Client: What surface of the target does the binder cover?

Consultant: The target is a bacterial YchJ-like middle NTF2-like domain-containing protein. The binder, a 63-residue minibinder with two helices joined by a loop, covers a patch of its helices, strands and loops that mixes aromatic and charged side chains.

Client: Here is the target sequence: MDLCPCGSNLDYGSCCRPVIKGEKPAATAEQLMRSRYSAYVKKEMPYILESLHPDHRSDYDENSSKAWAERAQWHGIKILSTVKGGIEDSEGQVEFAVSYTENGFRQEHHELSSFKKEKGAWFFTTGKTMPKPVSRAEPKTGRNDPCTCGSGKKYKKCCGQ

And here is the starting binder, our first baseline: VSEEIERMIREIEEMIEIVQREIHELRAEMWRGSEKNSRFLEFLLRIRERLQRELRRQRRRAQ

The predicted pose of the binder on its target:
């Protein structure tokens, strides 16, 4: 049994592979996100392009993406939350974290991604890098003090969130 | 181990952190399908590799 890289605990052939190979469309935004992660792990680069919304494909370079996928040691994806993106929706958001190591550097990519469903197919449109959950800085910086990042905002409204 | 070697180790670690933060940002853009900065990314990857080698060299000197 070849477990799906997406962490569903299903066999890859019954989880992400049919979606990646174009046998079935992703039914939800979450399924699309899981399938994009699995495609990086399995180096299915054509699917990475195909799952991007057409308006967001202009800068895609398959060789560069494949080289990255080959250099990375992928450690998994966690789906942290979703907003809409269900079977009956036409838009959705998925918050996720992907962990990987490249050249000995462990990376965690935390993103809130947006998706649209057009003509029965889900597409990834854009995303926003999310800060890691930060252990609360100890009380040296009060919640109402100017943020230590230099933003001019109060700590509680900037780095203290 | 000398204070000079320990200071060099800390400085190299700081440089690696700065380079790594920029690489992370560029990898996030690659994740989203953007390869606009691929030459700069490759340059940063080479810089990080050189810094890693120097860090290992200095750490051996500190033993």
């Amino acid at each position: 049994m070849d477990l799906c890289p997406c962490g569903s605990n299903l066999d890859y052939g019954s989880c992400c592979r049919p979606v990646i190979k174009g046998e079935k469309p992703a039914a939800t935004a979450e399924q699309l996100m899981r399938s994009r992660y699995s495609a990086y792990v399995k180096k299915e680069m054509p699917y990475i392009l195909e799952s991007l919304h057409p308006d967001h494909r202009s800068d895609y370079d398959e060789n560069s993406s494949k080289a990255w996928a080959e250099r990375a040691q992928w450690h998994g994806i966690k789906i942290l939350s979703t907003v809409k993106g269900g079977i009956e929706d036409s838009e959705g958001q998925v918050e996720f974290a992907v962990s990987y190591t490249e050249n000995g550097f462990r990376q965690e990519h935390h993103e809130l991604s947006s998706f649209k469903k057009e003509k029965g197919a889900w597409f990834f449109t854009t995303g926003k890098t999310m800060p890691k959950p930060v252990s609360r800085a100890e009380p040296k910086t009060g919640r109402n003090d100017p943020c230590t990042c230099g933003s001019g905002k109060k700590y509680k409204k900037c780095c203290g969130q | 181990v000398s204070e000079e070697i320990e200071r060099m180790i800390r400085e190299i670690e700081e440089m690696i952190e700065i380079v790594q933060r920029e690489i992370h940002e560029l990898r996030a853009e690659m994740w989203r399908g953007s390869e606009k900065n691929s030459r700069f990314l490759e340059f940063l990857l080479r810089i990080r590799e050189r810094l890693q080698r120097e860090l290992r060299r200095q750490r051996r000197r500190a033993q």

Consultant: All the structures and binding outcomes we discuss are computed, not measured.

Client: What do leucine in place of Met30 and isoleucine in place of Ser34 do to the binder's predicted affinity?

Consultant: They lower it. Met30, late in the first helix, rests against the target's Ser64 and Trp68, while Ser34, in the loop, grazes target Asp59. The variant cannot be placed reliably. Branched, greasy side chains may fit this partly polar edge poorly, but either change could be responsible.

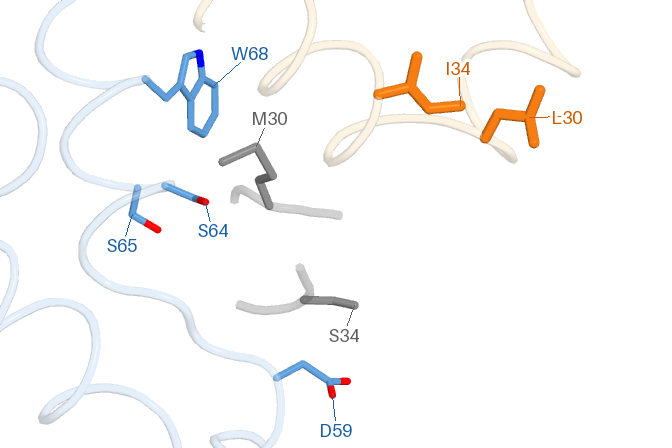
Leucine in place of Met30 and isoleucine in place of Ser34, laid onto the baseline pose near target Asp59, Ser64, Ser65 and Trp68, with old side chains gray, new ones orange and target residues blue. Only one of the repeated predictions is pictured each time, with dashes for its possible hydrogen bonds; some don't hold up in repeat predictions, and the text doesn't count them.

Client: Does aspartate in place of Glu17 weaken or strengthen predicted binding?

Consultant: Neither; it's steady. This first-helix position makes no lasting contact with the target in either form, so shortening the acid probably disturbs little.

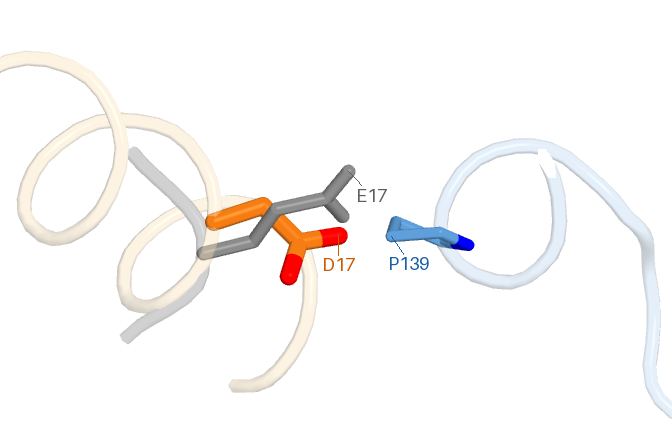
Aspartate in place of Glu17, with target Pro139.

Client: What's the predicted effect of tyrosine in place of Leu45?

Consultant: Negative. Leu45, in the second helix, only brushes the target's Arg71 and Glu102, and with tyrosine the modelled arrangement becomes uncertain. The larger ring may crowd the interface or the binder's own helices.

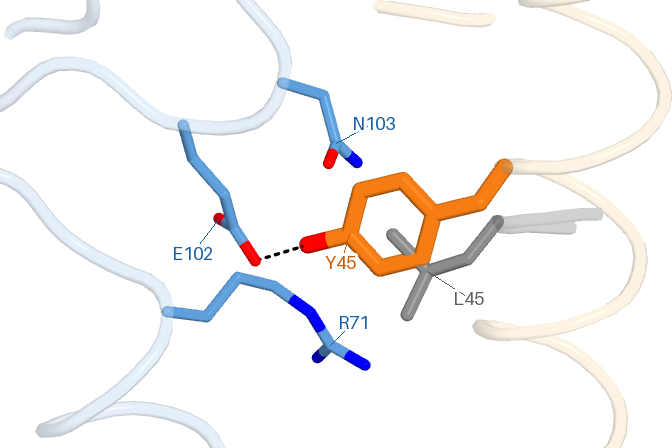
Tyrosine in place of Leu45, near target Arg71, Glu102 and Asn103.

Client: How does glutamine in place of Ile16 alter the modelled interaction?

Consultant: It enhances it, and this design becomes the baseline. Ile16, in the first helix, lies against the target's Phe105, which glutamine only skims here. The binder's Trp31 also loses touch with target Trp74. A polar side chain may suit the rim of the interface, but the contacts don't explain the gain.

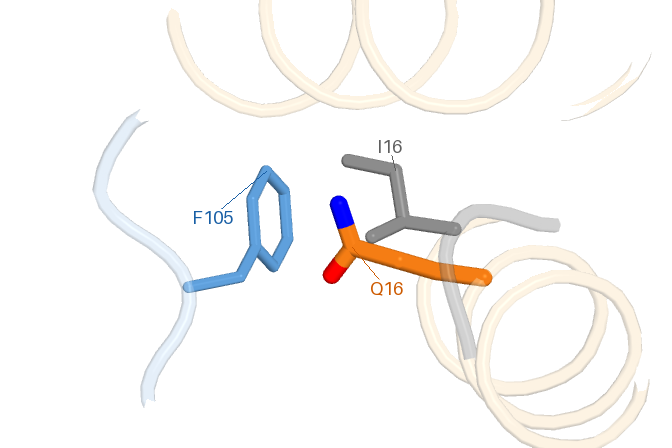
Glutamine in place of Ile16, beside target Phe105.

Client: Is the design with leucine in place of Ile23 predicted to bind more strongly than the baseline?

Consultant: No, more weakly. This first-helix position loses its faint contact with the target's Gln107. Elsewhere, binder Trp31 regains target Trp74, and binder Glu35 leaves target Tyr60. Moving the side chain's branch point may subtly shift how the binder sits.

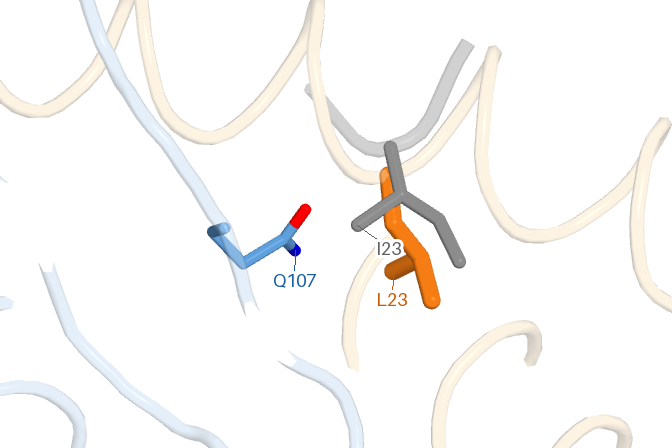
Leucine in place of Ile23, near target Gln107.

Client: What do asparagine in place of Gln20 and lysine in place of Trp31 do to predicted affinity?

Consultant: They lower it sharply, leaving no dependable model of the complex. Both lie in the first helix. Gln20 hydrogen-bonds to the target's Gln107, and Trp31 fills a pocket lined by target Tyr37, Tyr40, Trp68, Phe96, Val98 and His109. Burying a charge there is probably costly, though the shorter asparagine may also miss its partner.

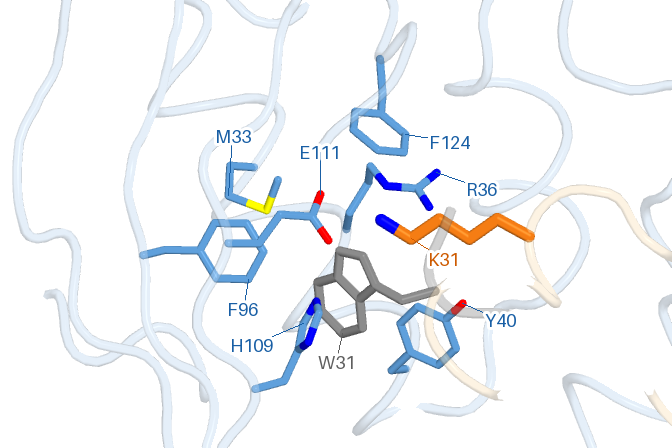
Lysine in place of Trp31, laid onto the baseline pose among target Met33, Arg36, Tyr40, Phe96, His109, Glu111 and Phe124.

Client: Does phenylalanine in place of Trp31 weaken or strengthen predicted binding?

Consultant: Neither, so the baseline keeps tryptophan. Phenylalanine still meets the target's Tyr40, Trp68, Phe96 and His109, trading Tyr37 and Val98 for Met33. The backbone hydrogen bond to target Arg36 remains, joined by another to Tyr40. The pocket seems to accept either aromatic ring.

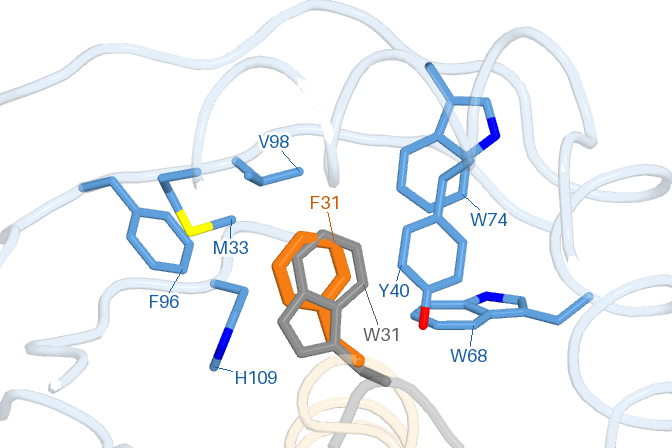
Phenylalanine in place of Trp31, among target Met33, Tyr40, Trp68, Trp74, Phe96, Val98 and His109.

Client: What's the predicted effect of leucine in place of Glu42?

Consultant: Strongly negative, and the binder's placement becomes uncertain. Glu42, in the second helix, only just reaches the target's Arg71 in this baseline, but forms a salt bridge with it in the starting design. Leucine cannot offset that positive charge, which may matter because the binder's Arg27 is also close by.

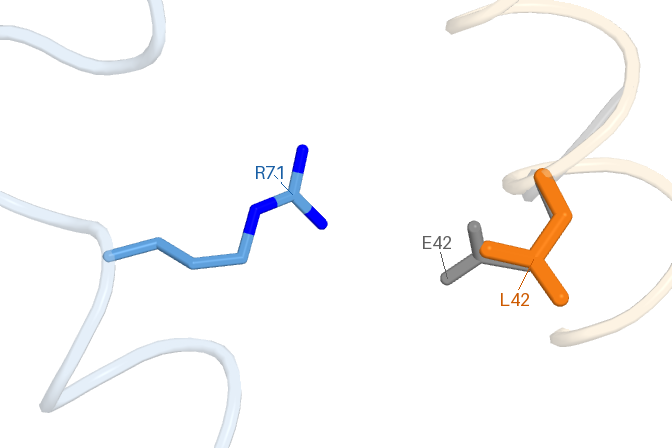
Leucine in place of Glu42, laid onto the baseline pose near target Arg71.

Client: How do glutamine in place of Met30 and histidine in place of Glu35 alter the modelled interaction?

Consultant: They enhance it greatly, and both join Gln16 in the baseline. Gln30 stays against the target's Trp68 but leaves Ser64. In the loop, His35 keeps the backbone hydrogen bond to target Asp59 and the contacts with Tyr60, Asp61 and Ser64, while exchanging a hydrogen bond to Ser65 for one to Asp61's backbone.

Binder Trp31 also gains target Phe124, and binder Arg48 bonds to the backbone of target Glu102. Removing an acid beside the target's aspartates plausibly eases repulsion, but neither change can be credited alone.

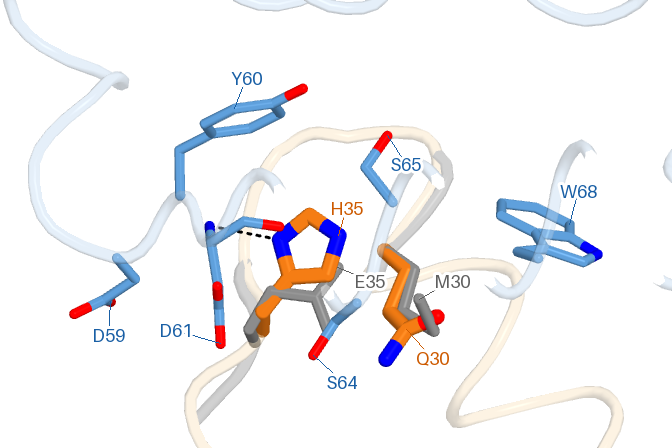
Glutamine in place of Met30 and histidine in place of Glu35, with target Asp59, Tyr60, Asp61, Ser64, Ser65 and Trp68.

Client: Is the design with alanine in place of Ser38 a stronger predicted binder than the baseline?

Consultant: No, equivalent. Either side chain, early in the second helix, just grazes the target's Ser64, so the hydroxyl appears dispensable.

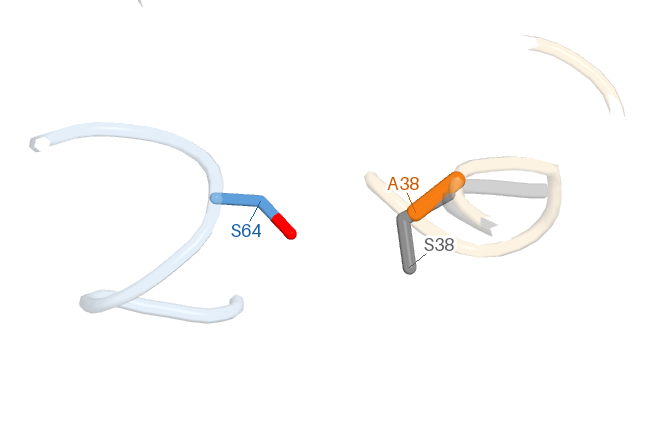
Alanine in place of Ser38, near target Ser64.

Client: What do glutamate in place of Arg21 and glutamine in place of Arg48 do to predicted affinity?

Consultant: Nothing meaningful. Position 21, in the first helix, stays clear of the target. In the second helix, Gln48 still lies against target Phe105 and hydrogen-bonds to Asn103 instead of Glu102's backbone. One polar contact may stand in for the other, with small gains and losses elsewhere.

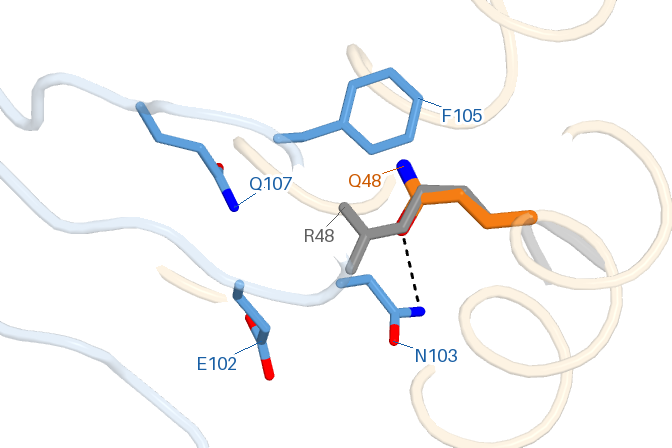
Glutamine in place of Arg48, with target Glu102, Asn103, Phe105 and Gln107.

Client: Does histidine in place of Arg27 weaken or strengthen predicted binding?

Consultant: It weakens it greatly. Arg27, in the first helix, leans on the target's Trp68 and forms a salt bridge with Glu102, despite nearby Arg71. Histidine hydrogen-bonds to each of them, but the salt bridge is gone. Binder Trp31, Arg32 and His35 also lose contacts with target Phe124, Gly127 and Asp59, respectively. Hydrogen bonds apparently cannot replace arginine's charge and reach here.

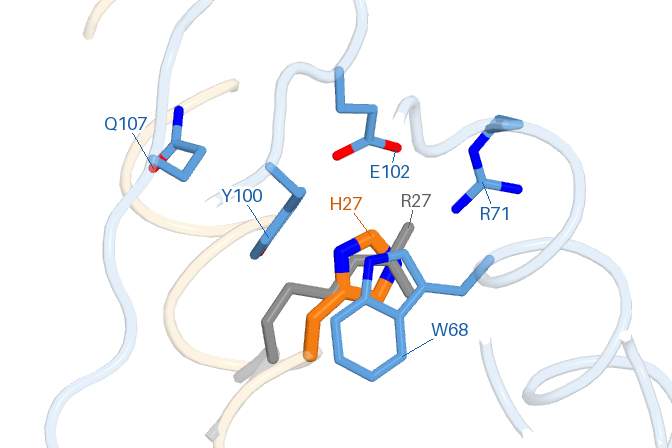
Histidine in place of Arg27, with target Trp68, Arg71, Tyr100, Glu102 and Gln107.

Client: What's the predicted effect of aspartate in place of Glu14?

Consultant: Neutral. This first-helix position lies away from the target before and after, and its charge is preserved.

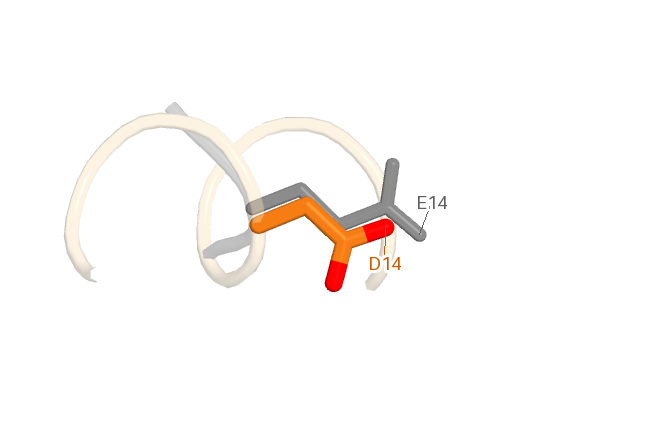
Aspartate in place of Glu14, with no target residue close enough to draw.

Client: How do proline in place of Arg32 and proline in place of Arg48 alter the modelled interaction?

Consultant: They diminish it severely, and no reliable arrangement emerges. Arg32 ends the first helix, forming a salt bridge with the target's Glu111, hydrogen-bonding to Thr129 and Gly127's backbone, and resting against Phe124 and Lys128. Arg48 engages target Glu102 and Phe105. Proline offers neither charge nor a hydrogen-bond donor and can distort helices, so both changes may contribute.

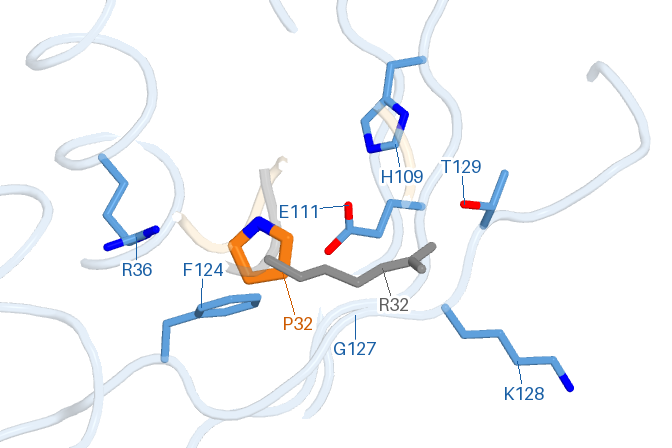
Proline in place of Arg32, near target Arg36, His109, Glu111, Phe124, Gly127, Lys128 and Thr129.

Client: Is the design with histidine in place of Arg32 and aspartate in place of Glu49 a stronger predicted binder?

Consultant: No, much weaker. His32 hydrogen-bonds to the target's Glu111 and touches Gly127, but the salt bridge and the rest of arginine's network disappear. Position 49, in the second helix, loses only a glancing contact with target Asn103. That makes position 32 the likelier cause, though it isn't isolated.

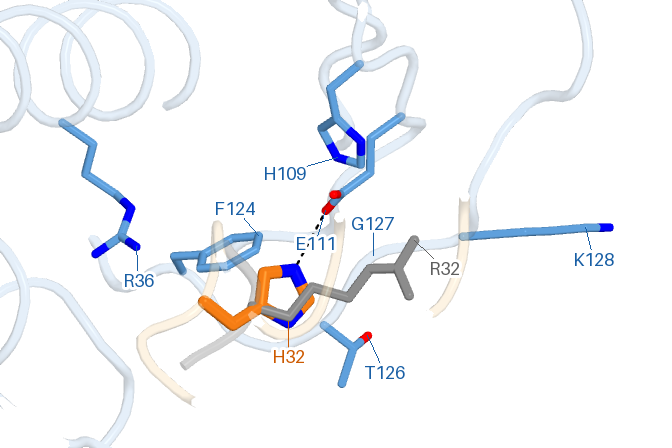
Histidine in place of Arg32, near target Arg36, His109, Glu111, Phe124, Thr126, Gly127 and Lys128.

Client: What does glutamate in place of Arg21, by itself, do to predicted affinity?

Consultant: It holds steady. Neither side chain engages the target, which probably explains why reversing the charge is tolerated. It also suggests that glutamine at position 48 was roughly neutral in the earlier pairing.

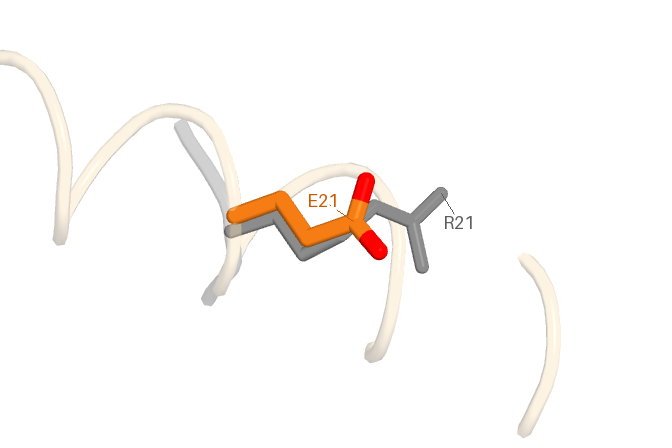
Glutamate in place of Arg21, with no target residue close enough to draw.

Client: Do glutamine in place of Arg32 and lysine in place of Arg48 weaken or strengthen predicted binding?

Consultant: They weaken it greatly. Gln32 still touches the target's Gly127 and bonds to Thr129, but loses Glu111, Phe124 and Lys128. Lys48 lies against target Asn103 and Phe105 without bonding to Glu102's backbone. Since position 48 tolerates glutamine, losing Arg32 is the more probable cause, although lysine could contribute.

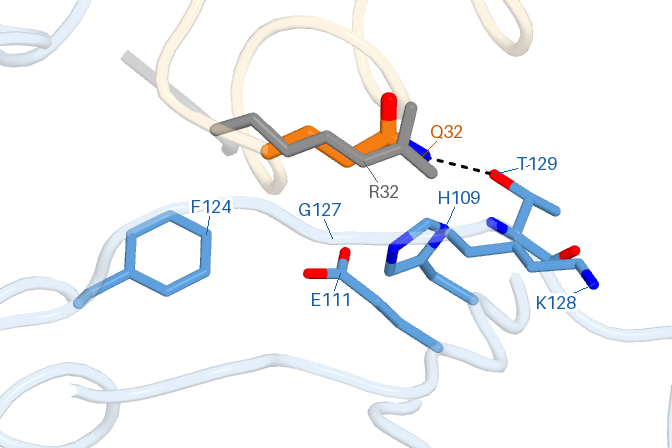
Glutamine in place of Arg32, near target His109, Glu111, Phe124, Gly127, Lys128 and Thr129.

Client: Which design comes out best overall?

Consultant: The one with glutamine in place of Ile16, glutamine in place of Met30 and histidine in place of Glu35. It is predicted to bind far better than the start, with a confidently modelled interface.

Its sequence is: VSEEIERMIREIEEMQEIVQREIHELRAEQWRGSHKNSRFLEFLLRIRERLQRELRRQRRRAQ

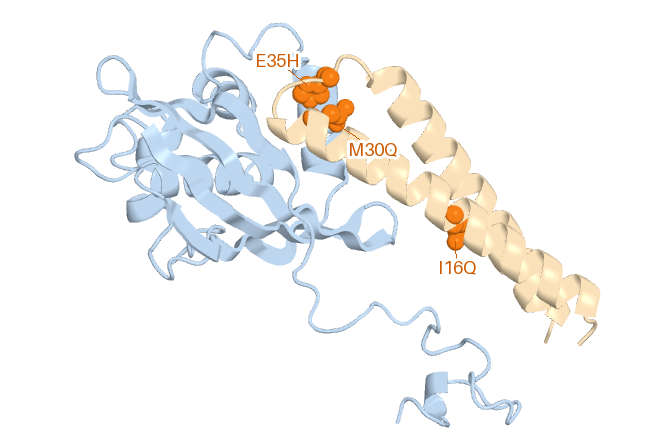
The whole final complex, with the target pale blue, the binder pale orange and side chains that differ from the start as orange spheres.

Client: So what does this target want from a binder?

Consultant: The predictions favor an aromatic ring, tryptophan or phenylalanine, at binder position 31, in the pocket around target Tyr40, Trp68 and Phe96. Around it they favor matched charges: binder Arg27 with target Glu102, Arg32 with Glu111, and Glu42 with Arg71. Arg32's case rests on paired changes.

At the edges, they favor Gln30 and His35 together, beside target Trp68 and the Asp59 loop. Near target Phe105, they favor glutamine at binder position 16 and accept arginine or glutamine at 48. Binder positions 14, 17, 21 and 38 tolerate the changes tried.

They argue against leucine at 23, tyrosine at 45, giving up those salt bridges and, less certainly, a charge in the aromatic pocket, helical prolines, or leucine at 30 combined with isoleucine at 34.